Interviewer: The target is the bacterial ribonuclease VapC: MILLDTSLLIDCLTGPKRSAPAVRRAIEQGERIVLCTLVLYEWLRGPRTPAELLAQEALFPRNSALDFGPEEAATAARLYRAVPRSRGRELDLAIAATAISMDARLWTLNQEDFRDVPELHLESPH

The starting minibinder is: SKETERTIAKLLKIARKIVKLYQEMVAGGEKLKRGKVTPEEQEAFDEFMETIKESGNPQLHIIVILDLTDEEVIIFSKLYLLYRKSQ

The predicted pose of the binder on its target:
Amino acid sequence: MILLDTSLLIDCLTGPKRSAPAVRRAIEQGERIVLCTLVLYEWLRGPRTPAELLAQEALFPRNSALDFGPEEAATAARLYRAVPRSRGRELDLAIAATAISMDARLWTLNQEDFRDVPELHLESPH
Amino acid sequence: SKETERTIAKLLKIARKIVKLYQEMVAGGEKLKRGKVTPEEQEAFDEFMETIKESGNPQLHIIVILDLTDEEVIIFSKLYLLYRKSQ
């Protein structure tokens, strides 16, 4: 299972779509690609075109997004206490907690934002 | 695998058939009135979904959408969501 963070999702569906080939290869190899509700929130609040929103719903329906529930909340709180400079990183830590809870690999273009998070299986698609 | 590649090629052919059916209807001036997929579109989507189910890879539609042109993605995604909503 691979969880896409918001940077990766944007780079799949917008502009030159540079991350789309990596997602394509992962699915072809039998990997399950998922979003979480926090990534969906960041995507939806951003400057998306109607066409990009339509494509995102066709690819990753909102009702298939991984929830942020009590287990994720407890894990995110533990991560918040464990990492340096956690203030201002709440959303990233909540995304990481969701990946940890689901035993998923996190794909991101912003590896430096996650490199110090314990228990996280962090990967770059590139 | 070669089997996965053949399945993707079949799905892409069906997806482009759906896009073409829509484009022909729009050229004839009818599509915007319905708010549902046509019977021909429905039949093609049923084949598309059955082909995915038989493949054992439930996310092959993602590959198909990623392989479409920008124009095809808009049309296919709109119709795919309309089809899924009616199921």
């Amino acid at each position: 299972m691979i969880l896409l963070d918001t940077s990766l999702l944007i780079d799949c569906l917008t502009g030159p779509k540079r991350s789309a080939p990596a997602v394509r290869r992962a699915i072809e190899q039998g990997e399950r690609i998922v979003l979480c509700t926090l990534v969906l929130y960041e995507w939806l609040r951003g400057p998306r075109t109607p066409a990009e929103l339509l494509a995102q719903e066709a690819l990753f329906p909102r009702n298939s997004a991984l929830d942020f529930g009590p287990e994720e909340a407890a894990t995110a709180a533990r991560l918040y206490r464990a990492v340096p400079r956690s203030r201002g990183r709440e959303l990233d830590l909540a995304i990481a907690a969701t990946a940890i809870s689901m035993d998923a690999r996190l794909w991101t273009l912003n590896q430096e934002d996650f490199r110090d998070v314990p228990e996280l299986h962090l990967e770059s698609p590139h | 695998s070669k089997e996965t590649e053949r399945t993707i090629a079949k799905l892409l052919k069906i997806a482009r058939k759906i896009v073409k059916l829509y484009q022909e209807m729009v050229a004839g001036g009818e599509k915007l009135k319905r708010g549902k997929v046509t019977p021909e579109e429905q039949e093609a989507f049923d084949e598309f979904m059955e082909t995915i189910k038989e493949s054992g890879n439930p996310q092959l539609h993602i590959i198909v959408i990623l392989d479409l042109t920008d124009e095809e993605v808009i049309i296919f995604s709109k119709l795919y969501l309309l089809y899924r909503k009616s199921q």

Designer: All structures and binding effects here are computed predictions, not experimental measurements.

Interviewer: Binder S77 rests on target L54, which binder K78 only grazes. What is the impact of S77W/K78V?

Designer: Predicted binding strength falls sharply. W77 lies against target E57 and A58, V78 has no steady partner, and binder I74, Y80 and L81 each lose a contact. The bulky tryptophan may displace its neighbours, though the two mutations aren't separated.

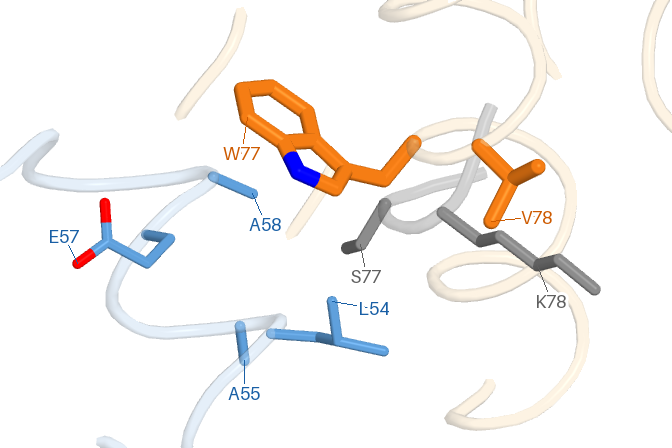
S77W/K78V near target L54, E57 and A58, with old side chains gray, new ones orange and target residues blue. In every panel, a dashed line is a polar contact in that particular model; a bond that most other predictions lack is treated as absent in the text.

Interviewer: Binder I63 touches target R24, I27 and E28, while binder K78 skims target L54. In the model, does I63V/K78M tighten or loosen the complex?

Designer: It tightens it, so this becomes the parent sequence. The smaller V63 still meets target R24 and I27, and M78 remains at the fringe of target L54. The contacts don't explain the gain or show which mutation supplies it.

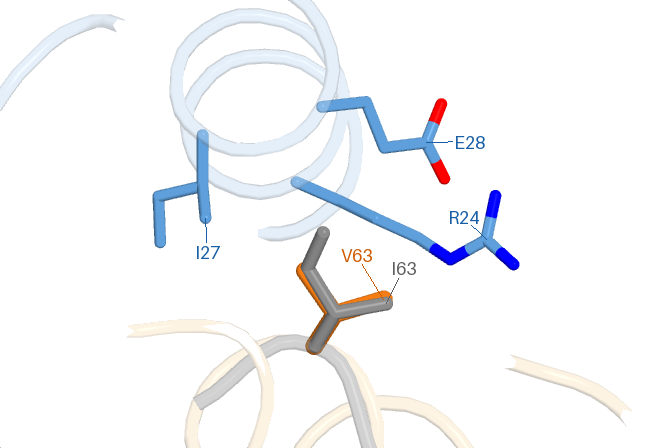
I63V beside target R24, I27 and E28.

Interviewer: In this parent, binder L66 touches target A20, and binder S77 touches target L54. Does L66F/S77G improve binding?

Designer: No, predicted binding is much worse. F66 spreads over target A20, V23, R24 and L59, while G77 hardly reaches the target. The ring may fit poorly despite its wider reach, or the flexible glycine may destabilize the binder's fourth helix.

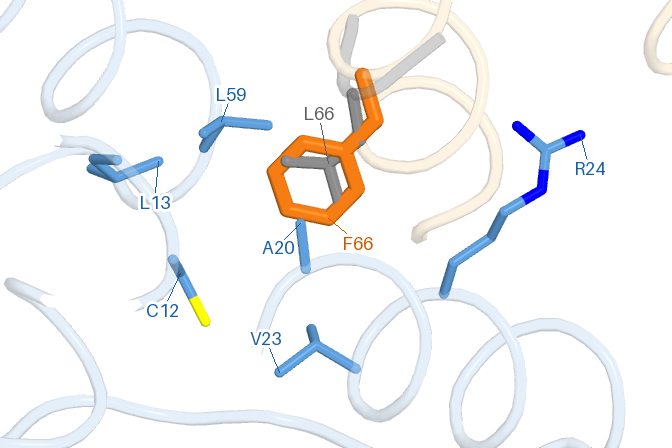
L66F among target A20, V23, R24 and L59.

Interviewer: Binder N57 hydrogen-bonds to the backbone of target I27, and binder I62 nestles against target I27, L59 and F60. Would you expect N57I/I62W to loosen the hold?

Designer: Yes, the modelled hold loosens greatly. I57 still touches target I27, but its side chain cannot hydrogen-bond. W62 reaches on to target C12 and V23, while binder Q59, V63 and I65 lose contacts. The missing bond and crowding are both plausible causes.

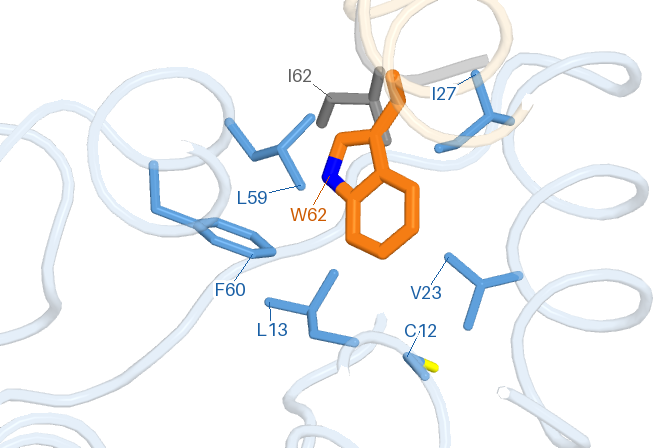
I62W among target C12, V23, I27, L59 and F60.

Interviewer: Binder L60 only brushes target I27. Does the L60G variant outperform the parent sequence?

Designer: No, it is predicted to underperform badly. G60 has no steady target contact, but there was little to lose. More likely, glycine unsettles the binder's third helix, which carries much of the interface.

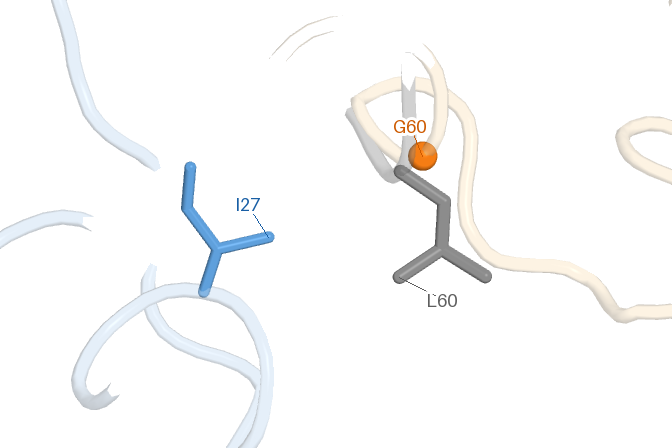
L60G near target I27.

Interviewer: Binder V73, in the fourth helix, scarcely reaches target A55. What does V73M do to binding strength?

Designer: Predicted strength increases, and V73M joins the parent sequence. M73 lies against target K17 and A55, while binder Q59 gains target I27 and binder L66 gains target L59. The longer, flexible methionine probably spans a gap that valine leaves open.

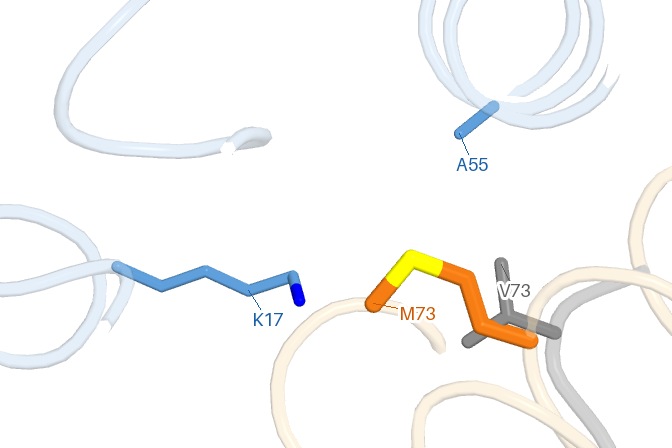
V73M with target K17 and A55.

Interviewer: Binder H61 hydrogen-bonds to the backbone of target A58 and L59, and binder Y80 leans on that same A58. Does H61I/Y80W tighten or loosen the modelled complex?

Designer: It loosens it. W80 keeps the contact with target A58, but I61 finds no stable partner, and binder L66, M73 and L81 each lose a contact. I suspect the lost histidine bonds, though tryptophan could contribute.

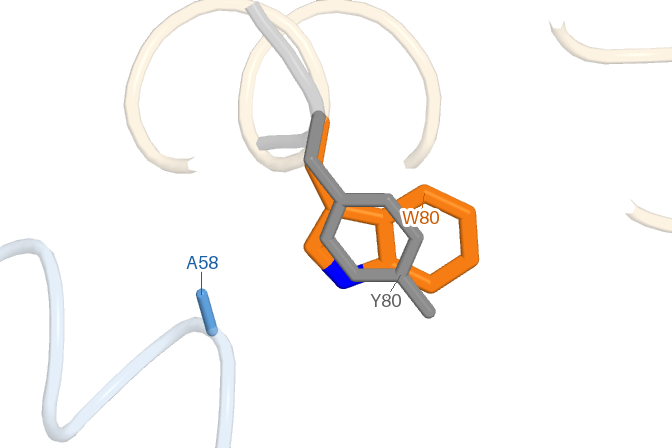
Y80W beside target A58.

Interviewer: Binder L66 now covers target A20, V23, R24 and L59, and binder L81 covers target L54, E57 and A58. Does L66R/L81K improve binding?

Designer: No, computed binding is far worse. R66 sits near target K17, another positive charge, and binder D70 loses its salt bridge to that lysine. K81 only grazes target L54. Repulsion and lost hydrophobic packing probably outweigh a new hydrogen bond from binder R84 to the backbone of target E57.

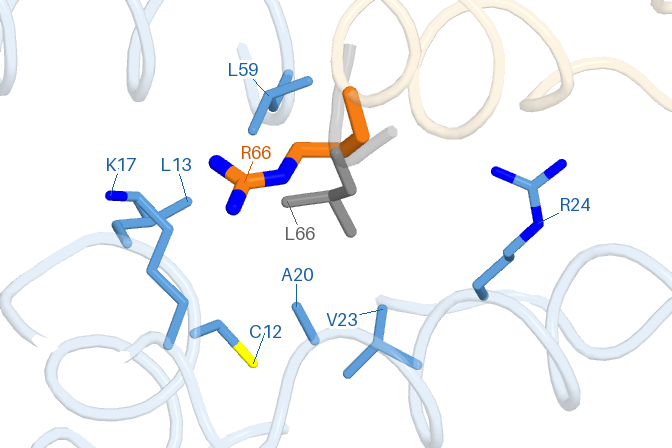
L66R among target K17, A20, V23, R24 and L59.

Interviewer: Binder I74 touches target A51. Would you expect I74V to loosen the hold?

Designer: No, the predicted hold is about the same. V74 still reaches target A51, so the extra methyl group seems dispensable. The parent sequence keeps I74.

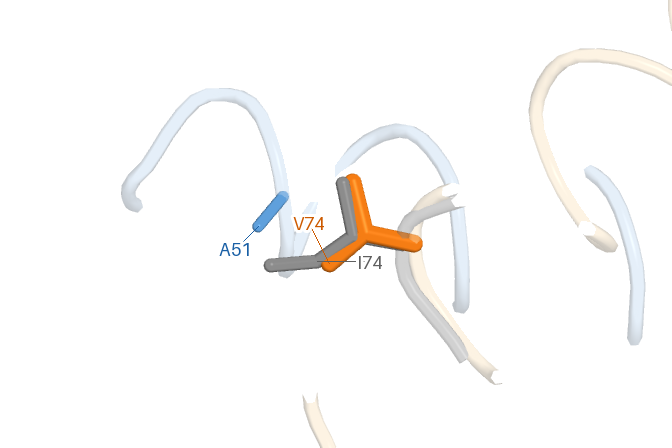
I74V beside target A51.

Interviewer: Binder I65 sits against target A58 and L59, and binder S77 against target L54. Does I65M/S77L outperform the parent sequence?

Designer: No, it falls far behind in the predictions. M65 keeps the same partners, but L77 shifts to target A55 and A58, and binder L66, M73 and I74 lose contacts. As with tryptophan, a larger residue at 77 may disturb the fit, although neither was changed alone.

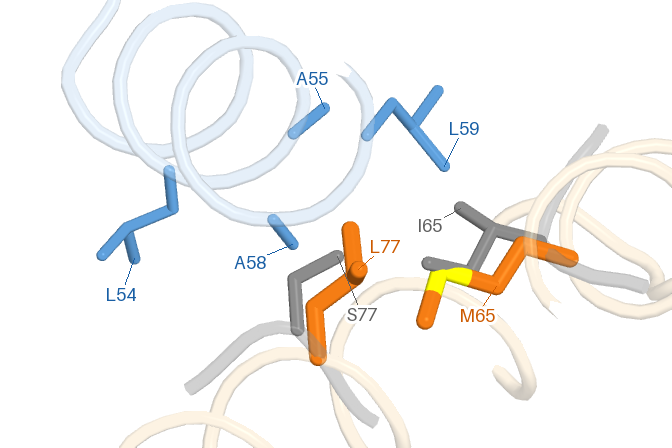
I65M/S77L with target L54, A55, A58 and L59.

Interviewer: Binder T4, in the first helix, touches target E28, and binder I62 meets target I27, L59 and F60. How does T4K/I62M affect binding?

Designer: Predicted strength decreases. K4 hydrogen-bonds to the backbone of target E28 and M62 keeps isoleucine's partners, yet binder Q59 and L66 each lose a contact. Methionine may fill this hydrophobic patch less snugly, or the lysine may carry its own cost.

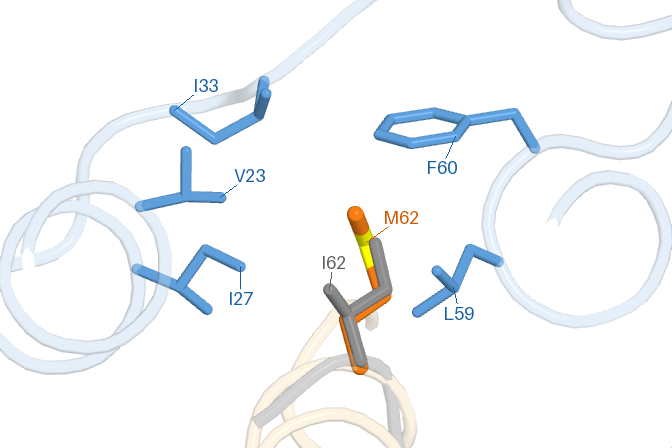
I62M among target I27, L59 and F60.

Interviewer: Binder Q59, in a loop, touches target I27, R32 and I33 and hydrogen-bonds to the I33 backbone. In the model, does Q59V tighten or loosen the complex?

Designer: It loosens it substantially. V59 only skims target I27, and binder L66 loses target A20 and R24. Valine is probably too short to reach the target strand carrying R32 and I33.

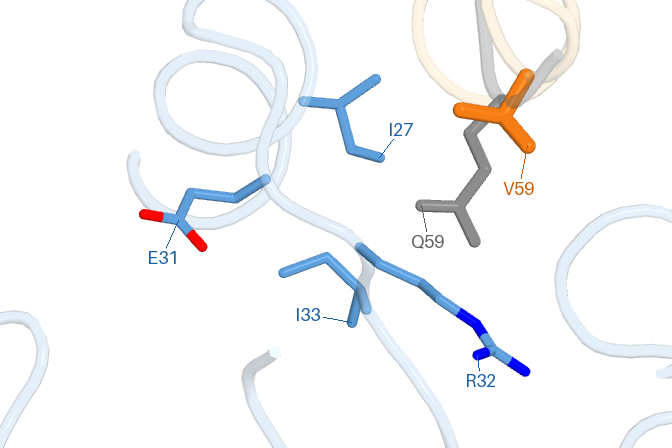
Q59V near target I27, R32 and I33.

Interviewer: Binder D67 forms a salt bridge with target R24, and binder I74 rests on target A51. Does D67L/I74A improve binding?

Designer: Yes, predicted binding improves, and both mutations enter the parent sequence. L67 lies against target R24 without the salt bridge, while A74 hardly reaches target A51. Leucine may suit the arginine's hydrocarbon stem, and alanine favors helices, but neither can be credited alone.

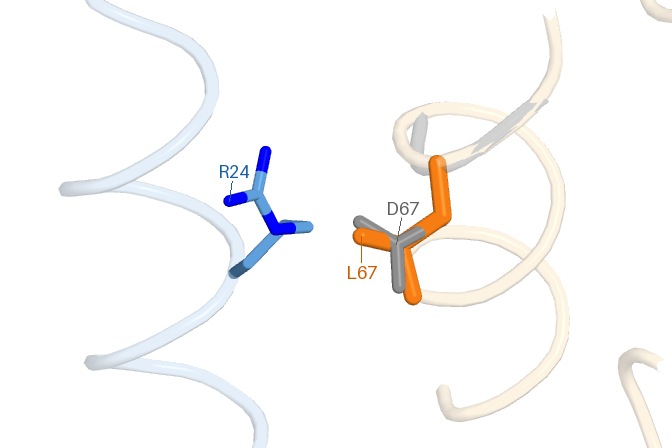
D67L beside target R24.

Interviewer: Binder I62 contacts target I27, L59 and F60, and binder I65 now touches just target L59. Would you expect I62L/I65V to loosen the hold?

Designer: Yes, the modelled hold is much looser. Both new residues keep the same partners, but binder H61 loses its bond to the backbone of target A58, and binder Q59 and V63 each lose a contact. Exact side-chain shape seems to matter here, even among similar hydrophobic residues.

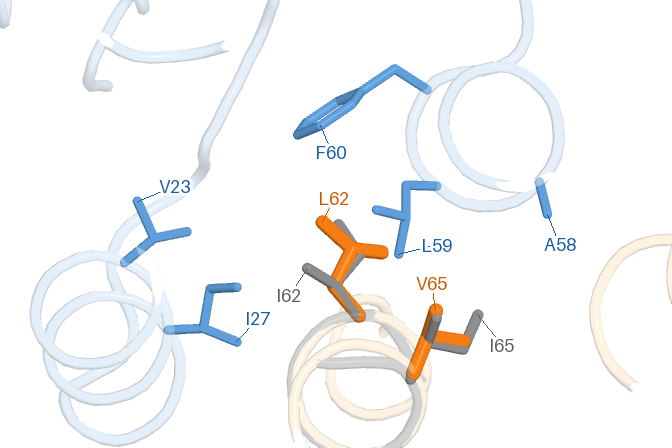
I62L/I65V with target I27, A58, L59 and F60.

Interviewer: Binder T4 touches target E28, and binder D70 makes a salt bridge with target K17. Does T4R/D70L outperform the parent sequence?

Designer: No, it is predicted to do far worse. R4 hydrogen-bonds to the backbone of target E28, while L70 touches target K17 without balancing its charge. The lost salt bridge is a likely cause, but both variants with a positive residue at binder position 4 fare poorly.

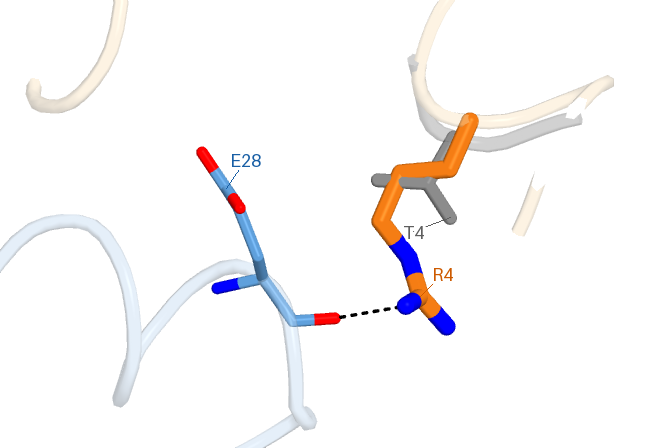
T4R beside target E28.

Interviewer: Binder Q59 still touches target I27, R32 and I33, bonding to the I33 backbone. What is the impact of Q59F?

Designer: Predicted strength is essentially unaffected, and Q59 stays. F59 contacts only target R32, while binder L66 gains target C12 and binder M78 gains target L54. The hydrogen bond thus appears replaceable, perhaps because phenylalanine, unlike valine, still reaches the strand.

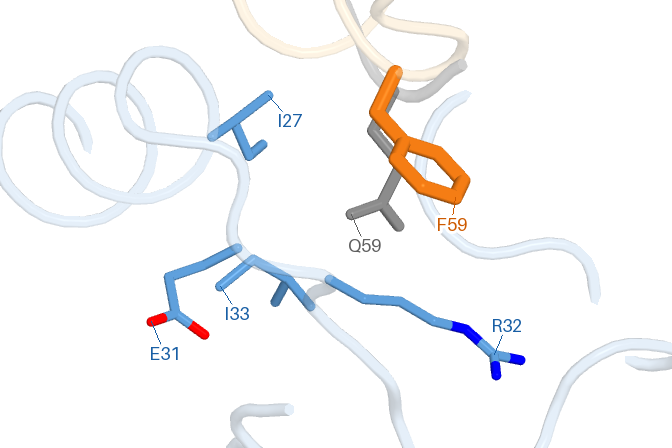
Q59F near target I27, R32 and I33.

Interviewer: Binder I8 leans on target E28, and binder L60 grazes target I27. Does I8N/L60T tighten or loosen the modelled complex?

Designer: Neither to any clear degree, so the parent sequence stands. N8 hydrogen-bonds to target E28, and T60 has no steady target contact. Glycine loses the same light touch, which suggests that its penalty arises within the binder.

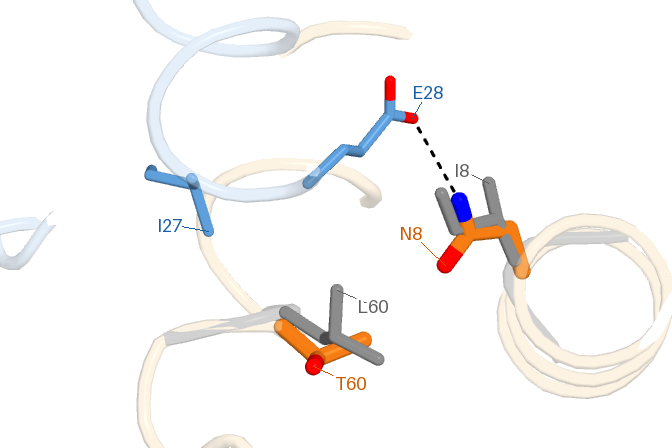
I8N/L60T near target I27 and E28.

Interviewer: Binder L81 lies across target L54, E57 and A58. Does L81F improve binding?

Designer: No, the prediction is roughly neutral, and L81 stays. F81 keeps only target L54, but binder I65 regains target A58 and binder M78 settles against target L54. These changes may offset one another.

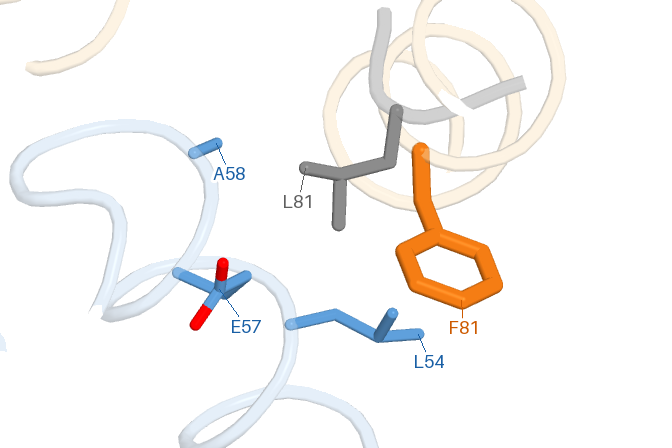
L81F with target L54, E57 and A58.

Interviewer: Would you expect L81Y, replacing that same leucine on target L54, E57 and A58, to loosen the hold?

Designer: No, the predicted hold is about unchanged, and L81 again stays. The contacts shift as with phenylalanine, and binder R84 adds a hydrogen bond to the backbone of target E57. This position seems to accept an aromatic ring without benefiting from it.

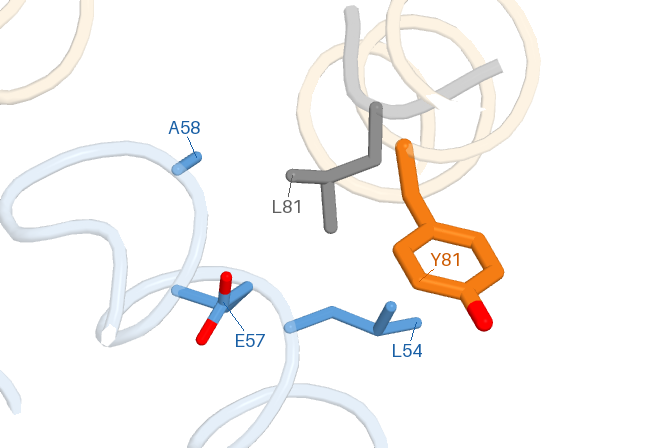
L81Y with target L54, E57 and A58.

Interviewer: Which design ranks best overall?

Designer: The one carrying I63V/D67L/V73M/I74A/K78M, which is predicted to bind far better than the start, with a confidently modelled interface. Its sequence is: SKETERTIAKLLKIARKIVKLYQEMVAGGEKLKRGKVTPEEQEAFDEFMETIKESGNPQLHIVVILLLTDEEMAIFSMLYLLYRKSQ

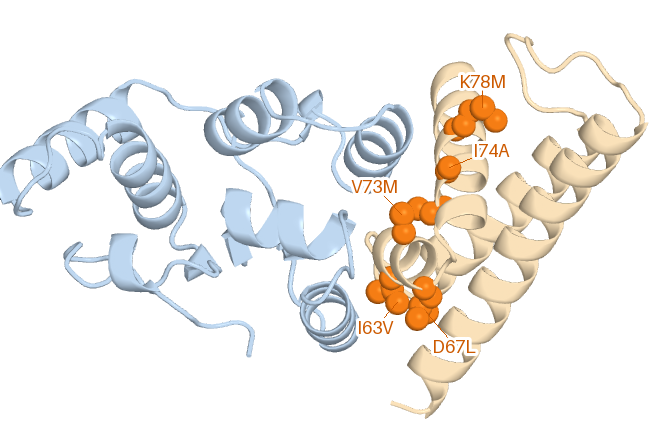
The final complex, with the target pale blue, the binder pale orange and side chains that differ from the start as orange spheres.

Interviewer: What does this target want from a binder?

Designer: The predictions favor a closely fitted hydrophobic face. On the binder's third helix, I62, V63, I65, L66 and L67 cover target A20, V23, R24, I27, L59 and F60. On the fourth, a long, flexible M73 reaches target K17 and A55, the only gain traced to a single mutation. A small serine at binder position 77 and a sizeable hydrophobic or aromatic residue at 81 suit target L54.

Around that face, the favored designs keep the hydrogen bonds from binder N57 and H61 to the target backbone, and the pairing of binder D70 with target K17. The salt bridge to target R24 appears dispensable. Binder position 59 seems to need enough reach for the target strand, which glutamine and phenylalanine both provide.

The predictions argue against glycine at binder position 60 and valine at 59. With less certainty, because these mutations come in pairs, they also disfavor reshaping I62 or I65, bulk or glycine at 77, an aromatic ring at 66, and positive charge at 4, 66 or 81.